Biochemist: The target is TraW, a protein of the F-type conjugative transfer system: MGRALKSPLFLLVAGLATTNAAGKNLGQVAPIFPIGEIDMLEWIDQRLKGFEASGQLADMQNEFTERAKQSIENPPPVAGLTTTINPRTFYVDPSITLPKDIIAPTTGAVIAKAGTRVNPFDTRTWPKVDGQNVLPRFELSKVLVFFDARDAQQRRFASEYQNAKPIKWVLTGGSPNKMATLLDARMYFAQQGHLTQSLNITHVPAIAYQEGTRWRIDEVNVSGLHPLAIEQ

The starting design is an 86-residue minibinder: DDDDDELEELVEKTADSLMKLLKKSGKIDEKFISKLYELMQELMDLSIDHELQGSSSDSEDYKTFFLQKQIEIAVAAVEKLLKKKK

The predicted pose of the binder on its target:
């Protein structure tokens, strides 16, 4: 079993890491260069155009192309999410139990044993070198804001919400392309509800960010907001 | 599955390239720690982006993979830093 890496994001980020001292607006640079889901859409489109150029199965290629683009442009809504008028704050432990030993590539030494719980938000749980933590601390630089763009009050919330940290907008419903245009920002989508399930999110909008060594989730009541209409 | 293999290869190649860059710089100072910190940020961000893409069968494996790479790179970087201080 292996993992594939096709995202140009990592290479772009490495370049950005060496040049940007401003810090707070790194997320705003990202919408100019497609990252993540947009890169996957471009990859799919280029692969499908390759089938067309080869002259194979023209009618089937056209039908497959439209279904693939339509699926990406209109992702299925995440099931089981509702709004709430009784917003809660709760926490999620991001710790992972290592399924196997981590081995130093150059020496073959065991850096961490299988069964160790490691918290990515708590560098004190990471392996030490000569009794020293490998990083003094880790603080996630972005805030995740989950919302359902099919709901006009949630669109209003997203249009007005601001944070000192860069925001990663995560849709649970509605069109990423339409919302990206409306908010002039990159939109992500919680495909198949995996991230919302990992963070125990059942009500949206929800704001997720690192607080100390945990994810903090703040639910938001939008029932008093003036709806924000969009064209069909 | 082929996309999963390519993702792992890209992360490994990028980590190797950064380690070569750090060795070539010859400086382990505040800029080095700042670059390591930013790489840890971007690896976490990439882990989040991967989970958002909906690859359900492998989500826990990819979280572990990204965390493993963060730890491996951080340990190697700190070992290099401690040797330069000597």
């Amino acid at each position: 079993m292996g993992r594939a890496l096709k995202s140009p994001l990592f290479l772009l980020v490495a370049g950005l890491a060496t040049t940007n001292a401003a810090g707070k607006n790194l997320g705003q640079v990202a919408p100019i260069f497609p990252i993540g889901e947009i890169d996957m859409l471009e990859w799919i489109d280029q692969r499908l155009k390759g089938f067309e150029a080869s002259g194979q199965l023209a009618d089937m290629q056209n039908e497959f192309t439209e279904r693939a683009k339509q699926s990406i442009e209109n992702p299925p809504p995440v099931a089981g999410l509702t709004t709430t008028i009784n917003p809660r704050t709760f926490y999620v432990d991001p710790s992972i139990t290592l399924p196997k030993d981590i081995i130093a590539p150059t020496t073959g030494a065991v850096i961490a044993k299988a069964g160790t719980r490691v918290n990515p938000f708590d560098t004190r749980t990471w392996p030490k070198v000569d009794g020293q933590n490998v990083l003094p601390r880790f603080e996630l630089s972005k805030v995740l804001v989950f919302f359902d763009a099919r709901d006009a009050q949630q669109r209003r919330f997203a249009s007005e919400y601001q944070n000192a940290k860069p925001i990663k907008w995560v849709l649970t419903g509605g069109s990423p392309n339409k919302m990206a245009t409306l908010l002039d920002a990159r939109m992500y989508f919680a495909q198949q509800g995996h991230l919302t399930q990992s963070l125990n999110i059942t009500h949206v909008p929800a704001i997720a960010y690192q607080e100390g060594t945990r994810w903090r989730i703040d639910e938001v009541n939008v029932s008093g907001l003036h709806p924000l209409a969009i064209e069909q | 599955d082929d996309d999963d293999d390519e993702l792992e290869e890209l992360v490994e190649k990028t980590a190797d390239s950064l380690m070569k860059l750090l060795k070539k710089s010859g400086k382990i100072d505040e800029k080095f720690i700042s670059k390591l910190y930013e790489l840890m940020q971007e690896l976490m961000d990439l882990s989040i982006d991967h989970e958002l893409q909906g690859s359900s069968s492998d989500s826990e494996d990819y979280k572990t993979f990204f965390l493993q790479k963060q730890i491996e790179i951080a340990v190697a970087a700190v070992e290099k830093l401690l040797k330069k201080k000597k």

How does it sit?

Structural biologist: Mainly on two helices. Helix 2 runs along the target's L135 to K142 loop toward K168, Y188 and L195, while helix 3 lies against the target's I96, I102, W126 and V129. These structures are computed rather than measured, as is each swap's effect, which is inferred from the modelled interface.

Biochemist: If we make M40N, do we lose affinity?

Structural biologist: No, predicted affinity is kept. This helix 2 methionine touches the target's W126, L135 and F138. Asparagine gives up W126, but the binder shifts and finds contacts elsewhere, perhaps compensating. The starting design remains the current lead.

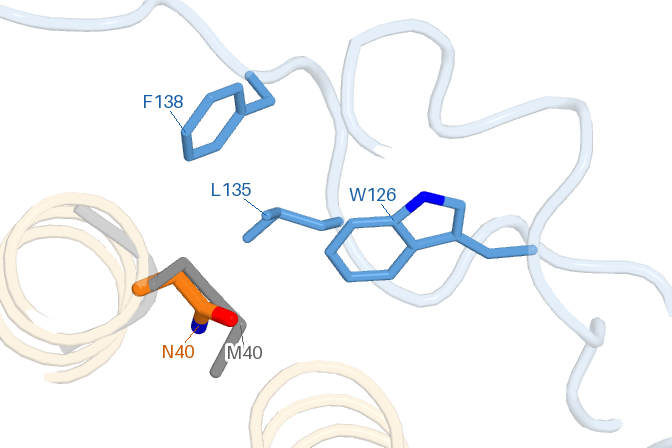
M40N beside target W126, L135 and F138, with the old side chain gray, the new one orange and the target blue. Here and below, any dashes link polar atoms that lie close in one sampled model; only those that persist from model to model count as bonds in the text.

Biochemist: Is binding lost with D61V?

Structural biologist: Yes, predicted binding declines sharply, and no reliable placement emerges. D61, in helix 3, has no lasting hold on the target, so contacts don't explain this.

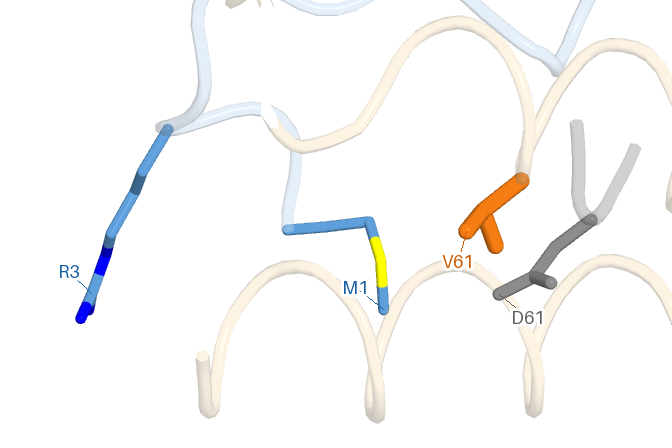
D61V with target M1 and R3.

Biochemist: Does L7M/L52A/Q70M make a better or a worse binder?

Structural biologist: A worse one, as modelled. L52, in helix 2, nestles among the target's V170, Y188, A190 and L195, with a backbone hydrogen bond to Q191. Alanine keeps only Y188, the likeliest cause. Position 7 stays off the interface, and M70 adds target F138 to its W126 contact.

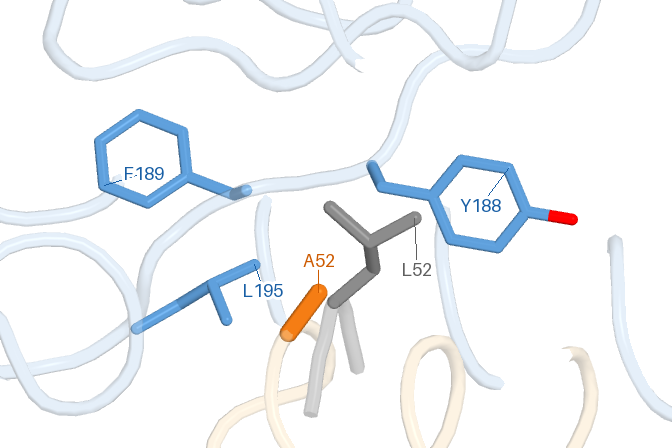
L52A near target Y188, F189 and L195.

Biochemist: Is D4N/E51R/L67A likely to strengthen binding?

Structural biologist: No, it probably weakens it greatly, leaving no dependable pose. D4 only grazes the target, but E51 hydrogen-bonds to its S198, and L67 rests on its I96, V118 and P120. The charge reversal, the lost hydrophobic bulk or both could be responsible.

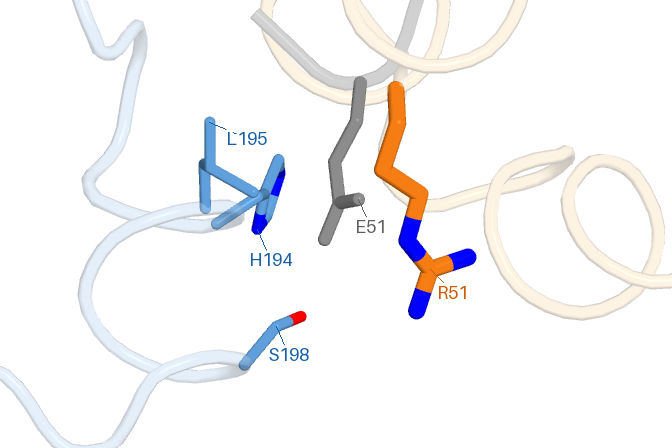
E51R near target H194, L195 and S198.

Biochemist: Does L52K/S56M/Y62W cost us affinity?

Structural biologist: Yes, predicted affinity falls steeply, and the binder cannot be placed with confidence. Lysine brings charge to L52's hydrophobic site, a plausible cause. However, the loop residue S56, whose backbone hydrogen-bonds to target H194, changes too, as does the noncontacting Y62.

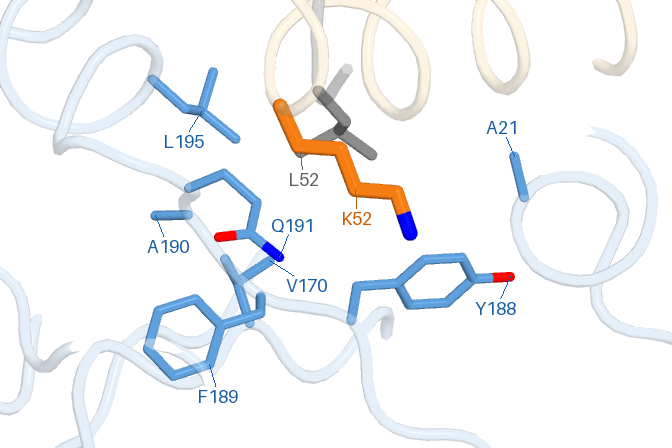
L52K among target V170, Y188, A190 and L195.

Biochemist: Is binding lost with V11A/T14K/Q41N?

Structural biologist: No, the prediction is a gain, and this variant becomes the current lead. Q41, in helix 2, touches target F138 and hydrogen-bonds to the E139 backbone. Asparagine keeps both, packs against L140 and S141, and hydrogen-bonds to S141's backbone and side chain. The shorter amide seems to fit this loop well, though credit is uncertain: in helix 1, K14 gains target F10, while A11 touches no target residue.

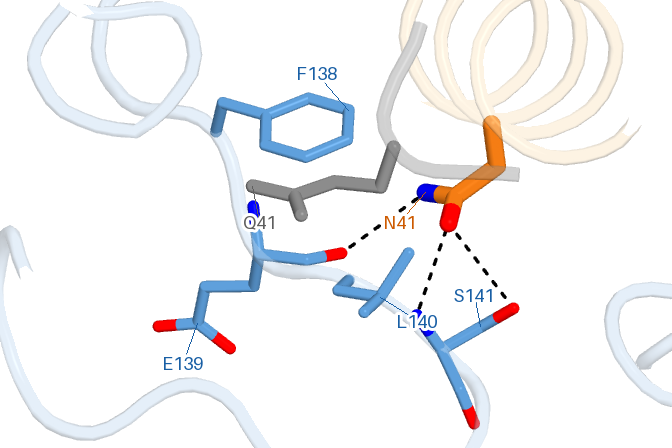
Q41N beside target F138, E139, L140 and S141.

Biochemist: Better or worse with L36A?

Structural biologist: Worse, by prediction. This helix 2 leucine leans on target L135, which alanine cannot reach. The binder shifts, and its M40 also loses target W126.

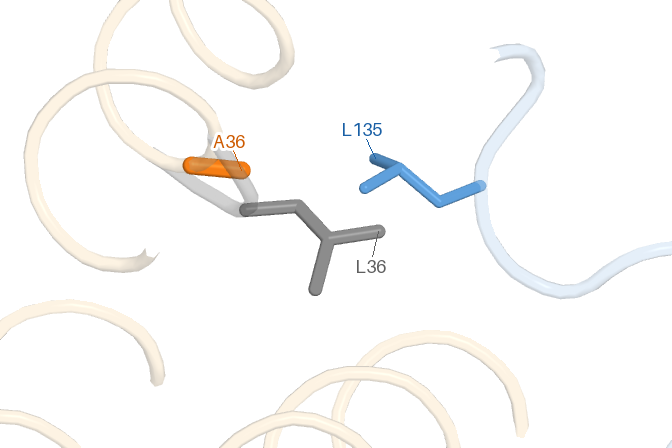
L36A near target L135.

Biochemist: Is D49E/Q68A/K69Y likely to strengthen binding?

Structural biologist: No, it probably weakens it. E49 keeps the salt bridge to target K168 and adds a hydrogen bond to Y188, A68 still touches target I102, and position 69 makes no contact. Elsewhere, though, the binder's L36, T64 and I71 lose packing, which may outweigh the new bond.

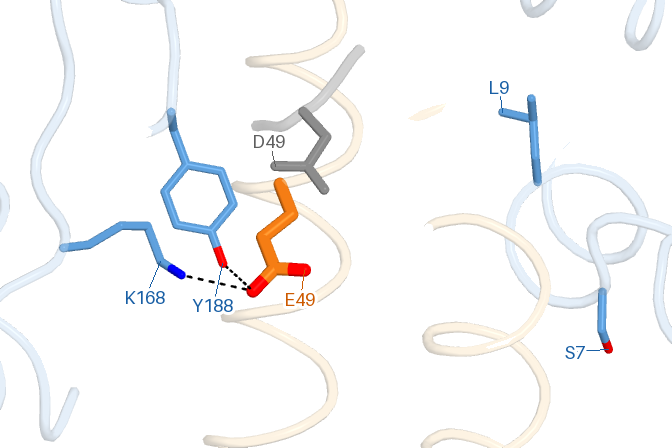
D49E with target S7, L9, K168 and Y188.

Biochemist: If we make D4I, do we lose affinity?

Structural biologist: No, computed affinity holds. Neither residue engages the target from this spot in helix 1, and the current lead stands.

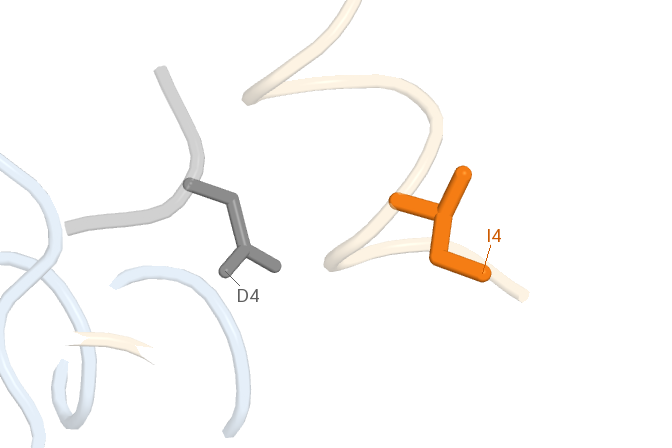
D4I, with no target residue close enough to draw.

Biochemist: Is binding lost with K27N/Y62F/K80D?

Structural biologist: No, it's preserved in the prediction, though the variant isn't carried forward. Positions 27 and 62 stay clear of the target. K80, in helix 3, trades packing against the target's D39 and M40 for a brush with T106, so that packing looks dispensable.

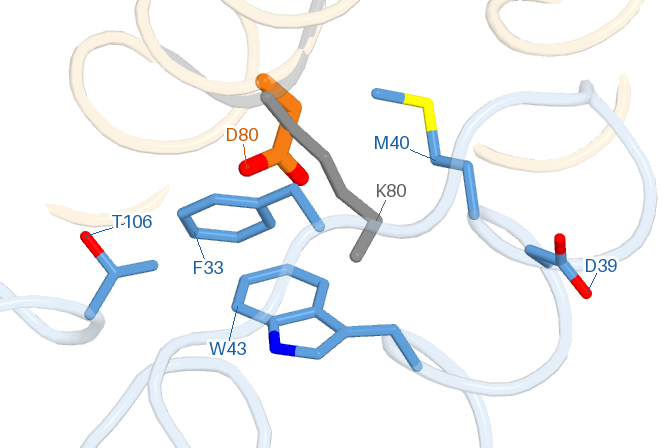
K80D with target D39, M40 and T106.

Biochemist: Does L36H give a better or a worse binder?

Structural biologist: A worse one, the model says. Histidine still meets target L135, but the binder adopts a different pose. Together with the alanine result, this suggests the site wants both bulk and hydrophobicity.

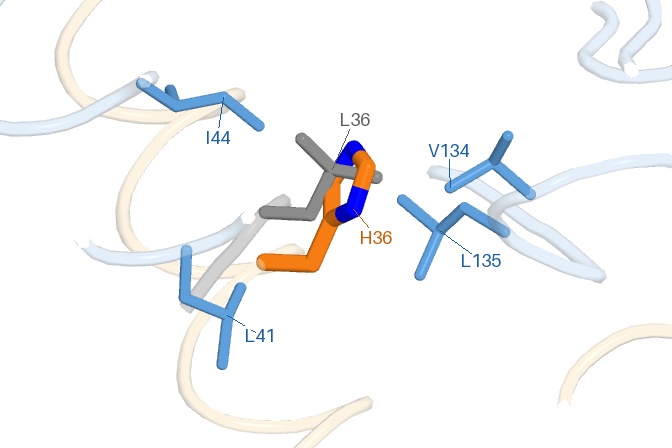
L36H near target V134 and L135.

Biochemist: Is L52I likely to strengthen binding?

Structural biologist: No, it's probably neutral, so leucine stays. Isoleucine exchanges target A190 for K168 but keeps V170, Y188, L195 and the backbone bond to Q191. A similarly sized hydrophobe apparently serves.

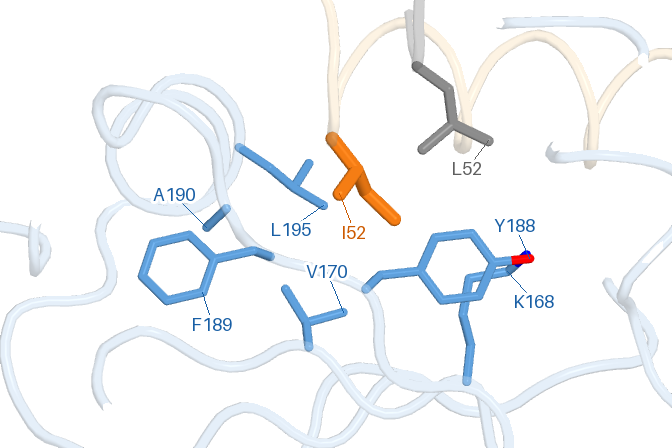
L52I among target K168, V170, Y188, A190 and L195.

Biochemist: Do we lose affinity with Y37N?

Structural biologist: No, we're predicted to gain it, making this the current lead. The helix 2 tyrosine lies against target L135 and R137 and hydrogen-bonds to the R137 backbone. Asparagine gives that up and bonds to the E139 backbone instead. A compact amide may suit this loop's exposed backbone better than a bulky ring.

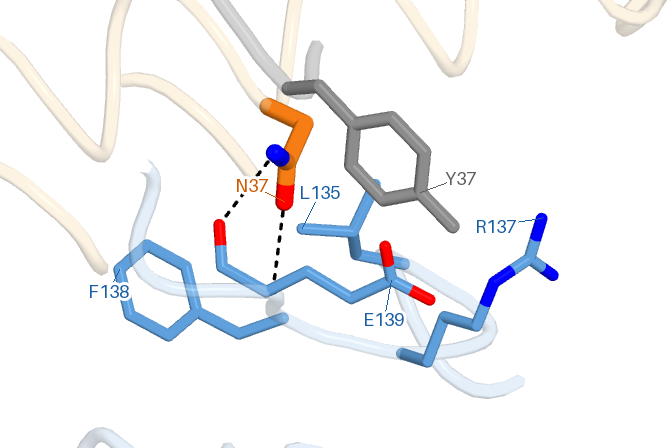
Y37N beside target L135, R137, F138 and E139.

Biochemist: Is binding lost with D2E/E51L/V75S?

Structural biologist: Yes, modelled binding declines. Position 2 makes no contact. Leucine at 51 keeps target L195 but loses H194 and the hydrogen bond to S198. In helix 3, serine merely skims target I111 and V129, where valine packs, and the binder's E79 loses its contacts. Either site could matter.

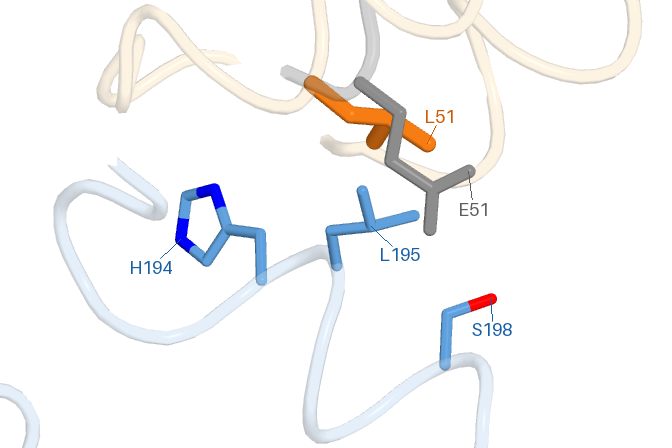
E51L near target H194, L195 and S198.

Biochemist: Better or worse with D2E/M40L/D49N?

Structural biologist: Neither; it's predicted to stay comparable, and the current lead stands. L40 keeps target W126 and F138, and N49 replaces the salt bridge to target K168 with a hydrogen bond, so that charge seems optional. Position 2 still touches nothing.

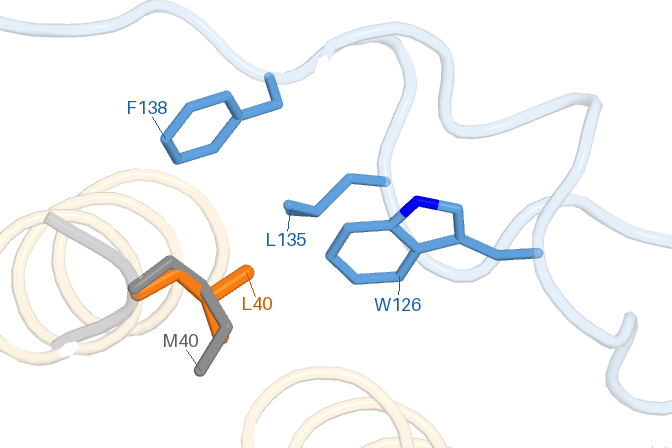
M40L beside target W126, L135 and F138.

Biochemist: Is Q70M alone likely to strengthen binding?

Structural biologist: No, probably neutral, and it isn't kept. Methionine settles against target W126, which glutamine only brushes, but other helix 3 contacts slip away. That adds to the suspicion of L52A in the earlier variant containing both.

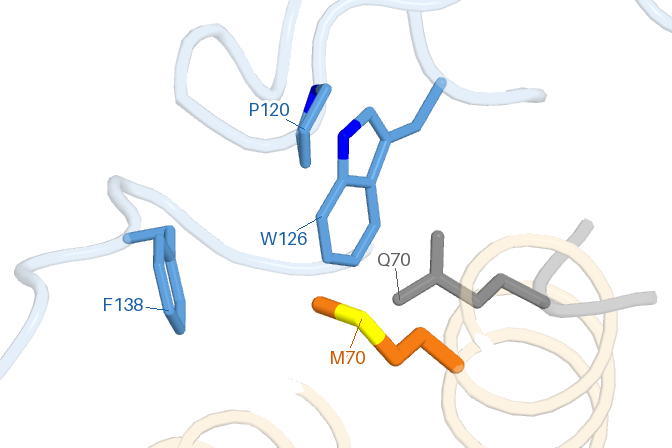
Q70M near target P120, W126 and F138.

Biochemist: If we make M40L/V75S/V78Q, do we lose affinity?

Structural biologist: No, predicted affinity is kept, in a different pose, and the current lead stays. L40 retains its partners, and S75 again makes only glancing contact. Q78 keeps valine's packing on target V129 and V134, adds L135, and hydrogen-bonds to the P127 and V134 backbones. Either that offsets the serine, or E51L was the main trouble earlier.

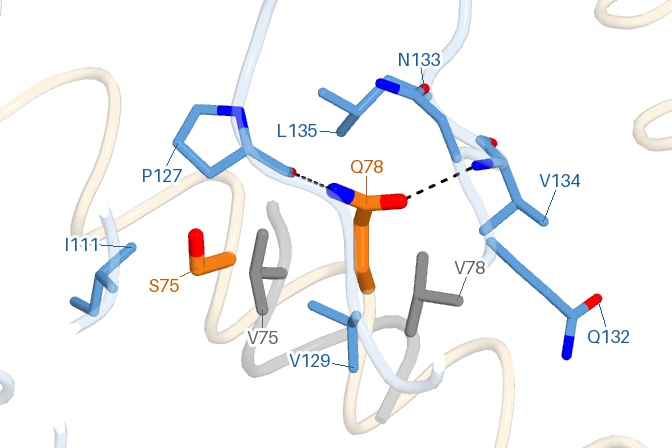
V78Q and V75S near target I111, P127, V129, V134 and L135.

Biochemist: Is binding lost with L67K?

Structural biologist: Yes, predicted binding drops severely. Lysine still reaches target I96 and P120 but loses V118, and the pose changes. This hydrophobic patch beneath helix 3 probably cannot accommodate a charge.

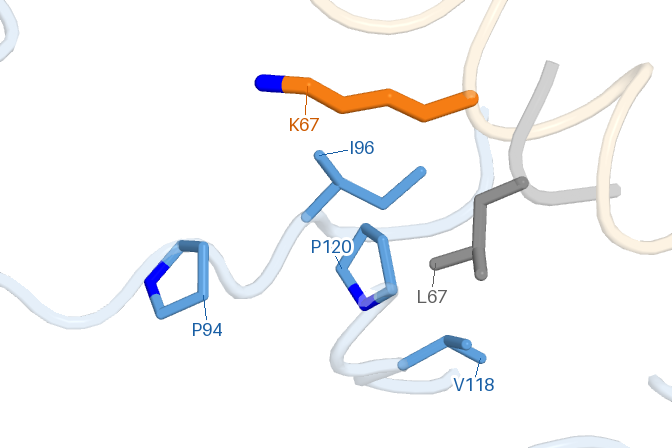
L67K among target P94, I96, V118 and P120.

Biochemist: Which design comes out best?

Structural biologist: The one carrying V11A/T14K/Y37N/Q41N, which has a confidently modelled interface and is predicted to bind better than the start: DDDDDELEELAEKKADSLMKLLKKSGKIDEKFISKLNELMNELMDLSIDHELQGSSSDSEDYKTFFLQKQIEIAVAAVEKLLKKKK

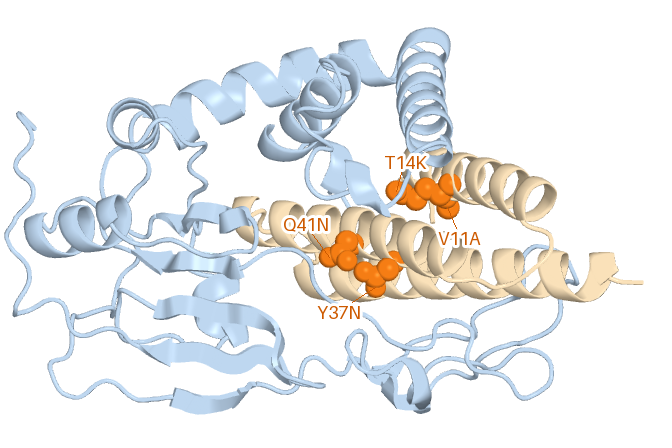
The final complex, with the target pale blue, the binder pale orange and side chains that differ from the start as orange spheres.

Biochemist: So what does this target want from a binder?

Structural biologist: The predictions favor hydrophobic anchors: leucine at 67 against target I96, V118 and P120, leucine at 36 against target L135, and leucine or isoleucine at 52 among target V170, Y188 and L195. The binder's M44 and I71 add packing but are untested.

Along the target's E139 to S141 backbone, they favor small amides: asparagine at 37 and, less certainly, at 41. Glutamate at 51 seems worth keeping for target S198, though it never changes alone. Positions 40 and 70 look tolerant.

They disfavor lysine at 67, alanine or histidine at 36, and probably a small or charged residue at 52. Valine at 61 is also best avoided, even though the original aspartate has no steady contact with the target.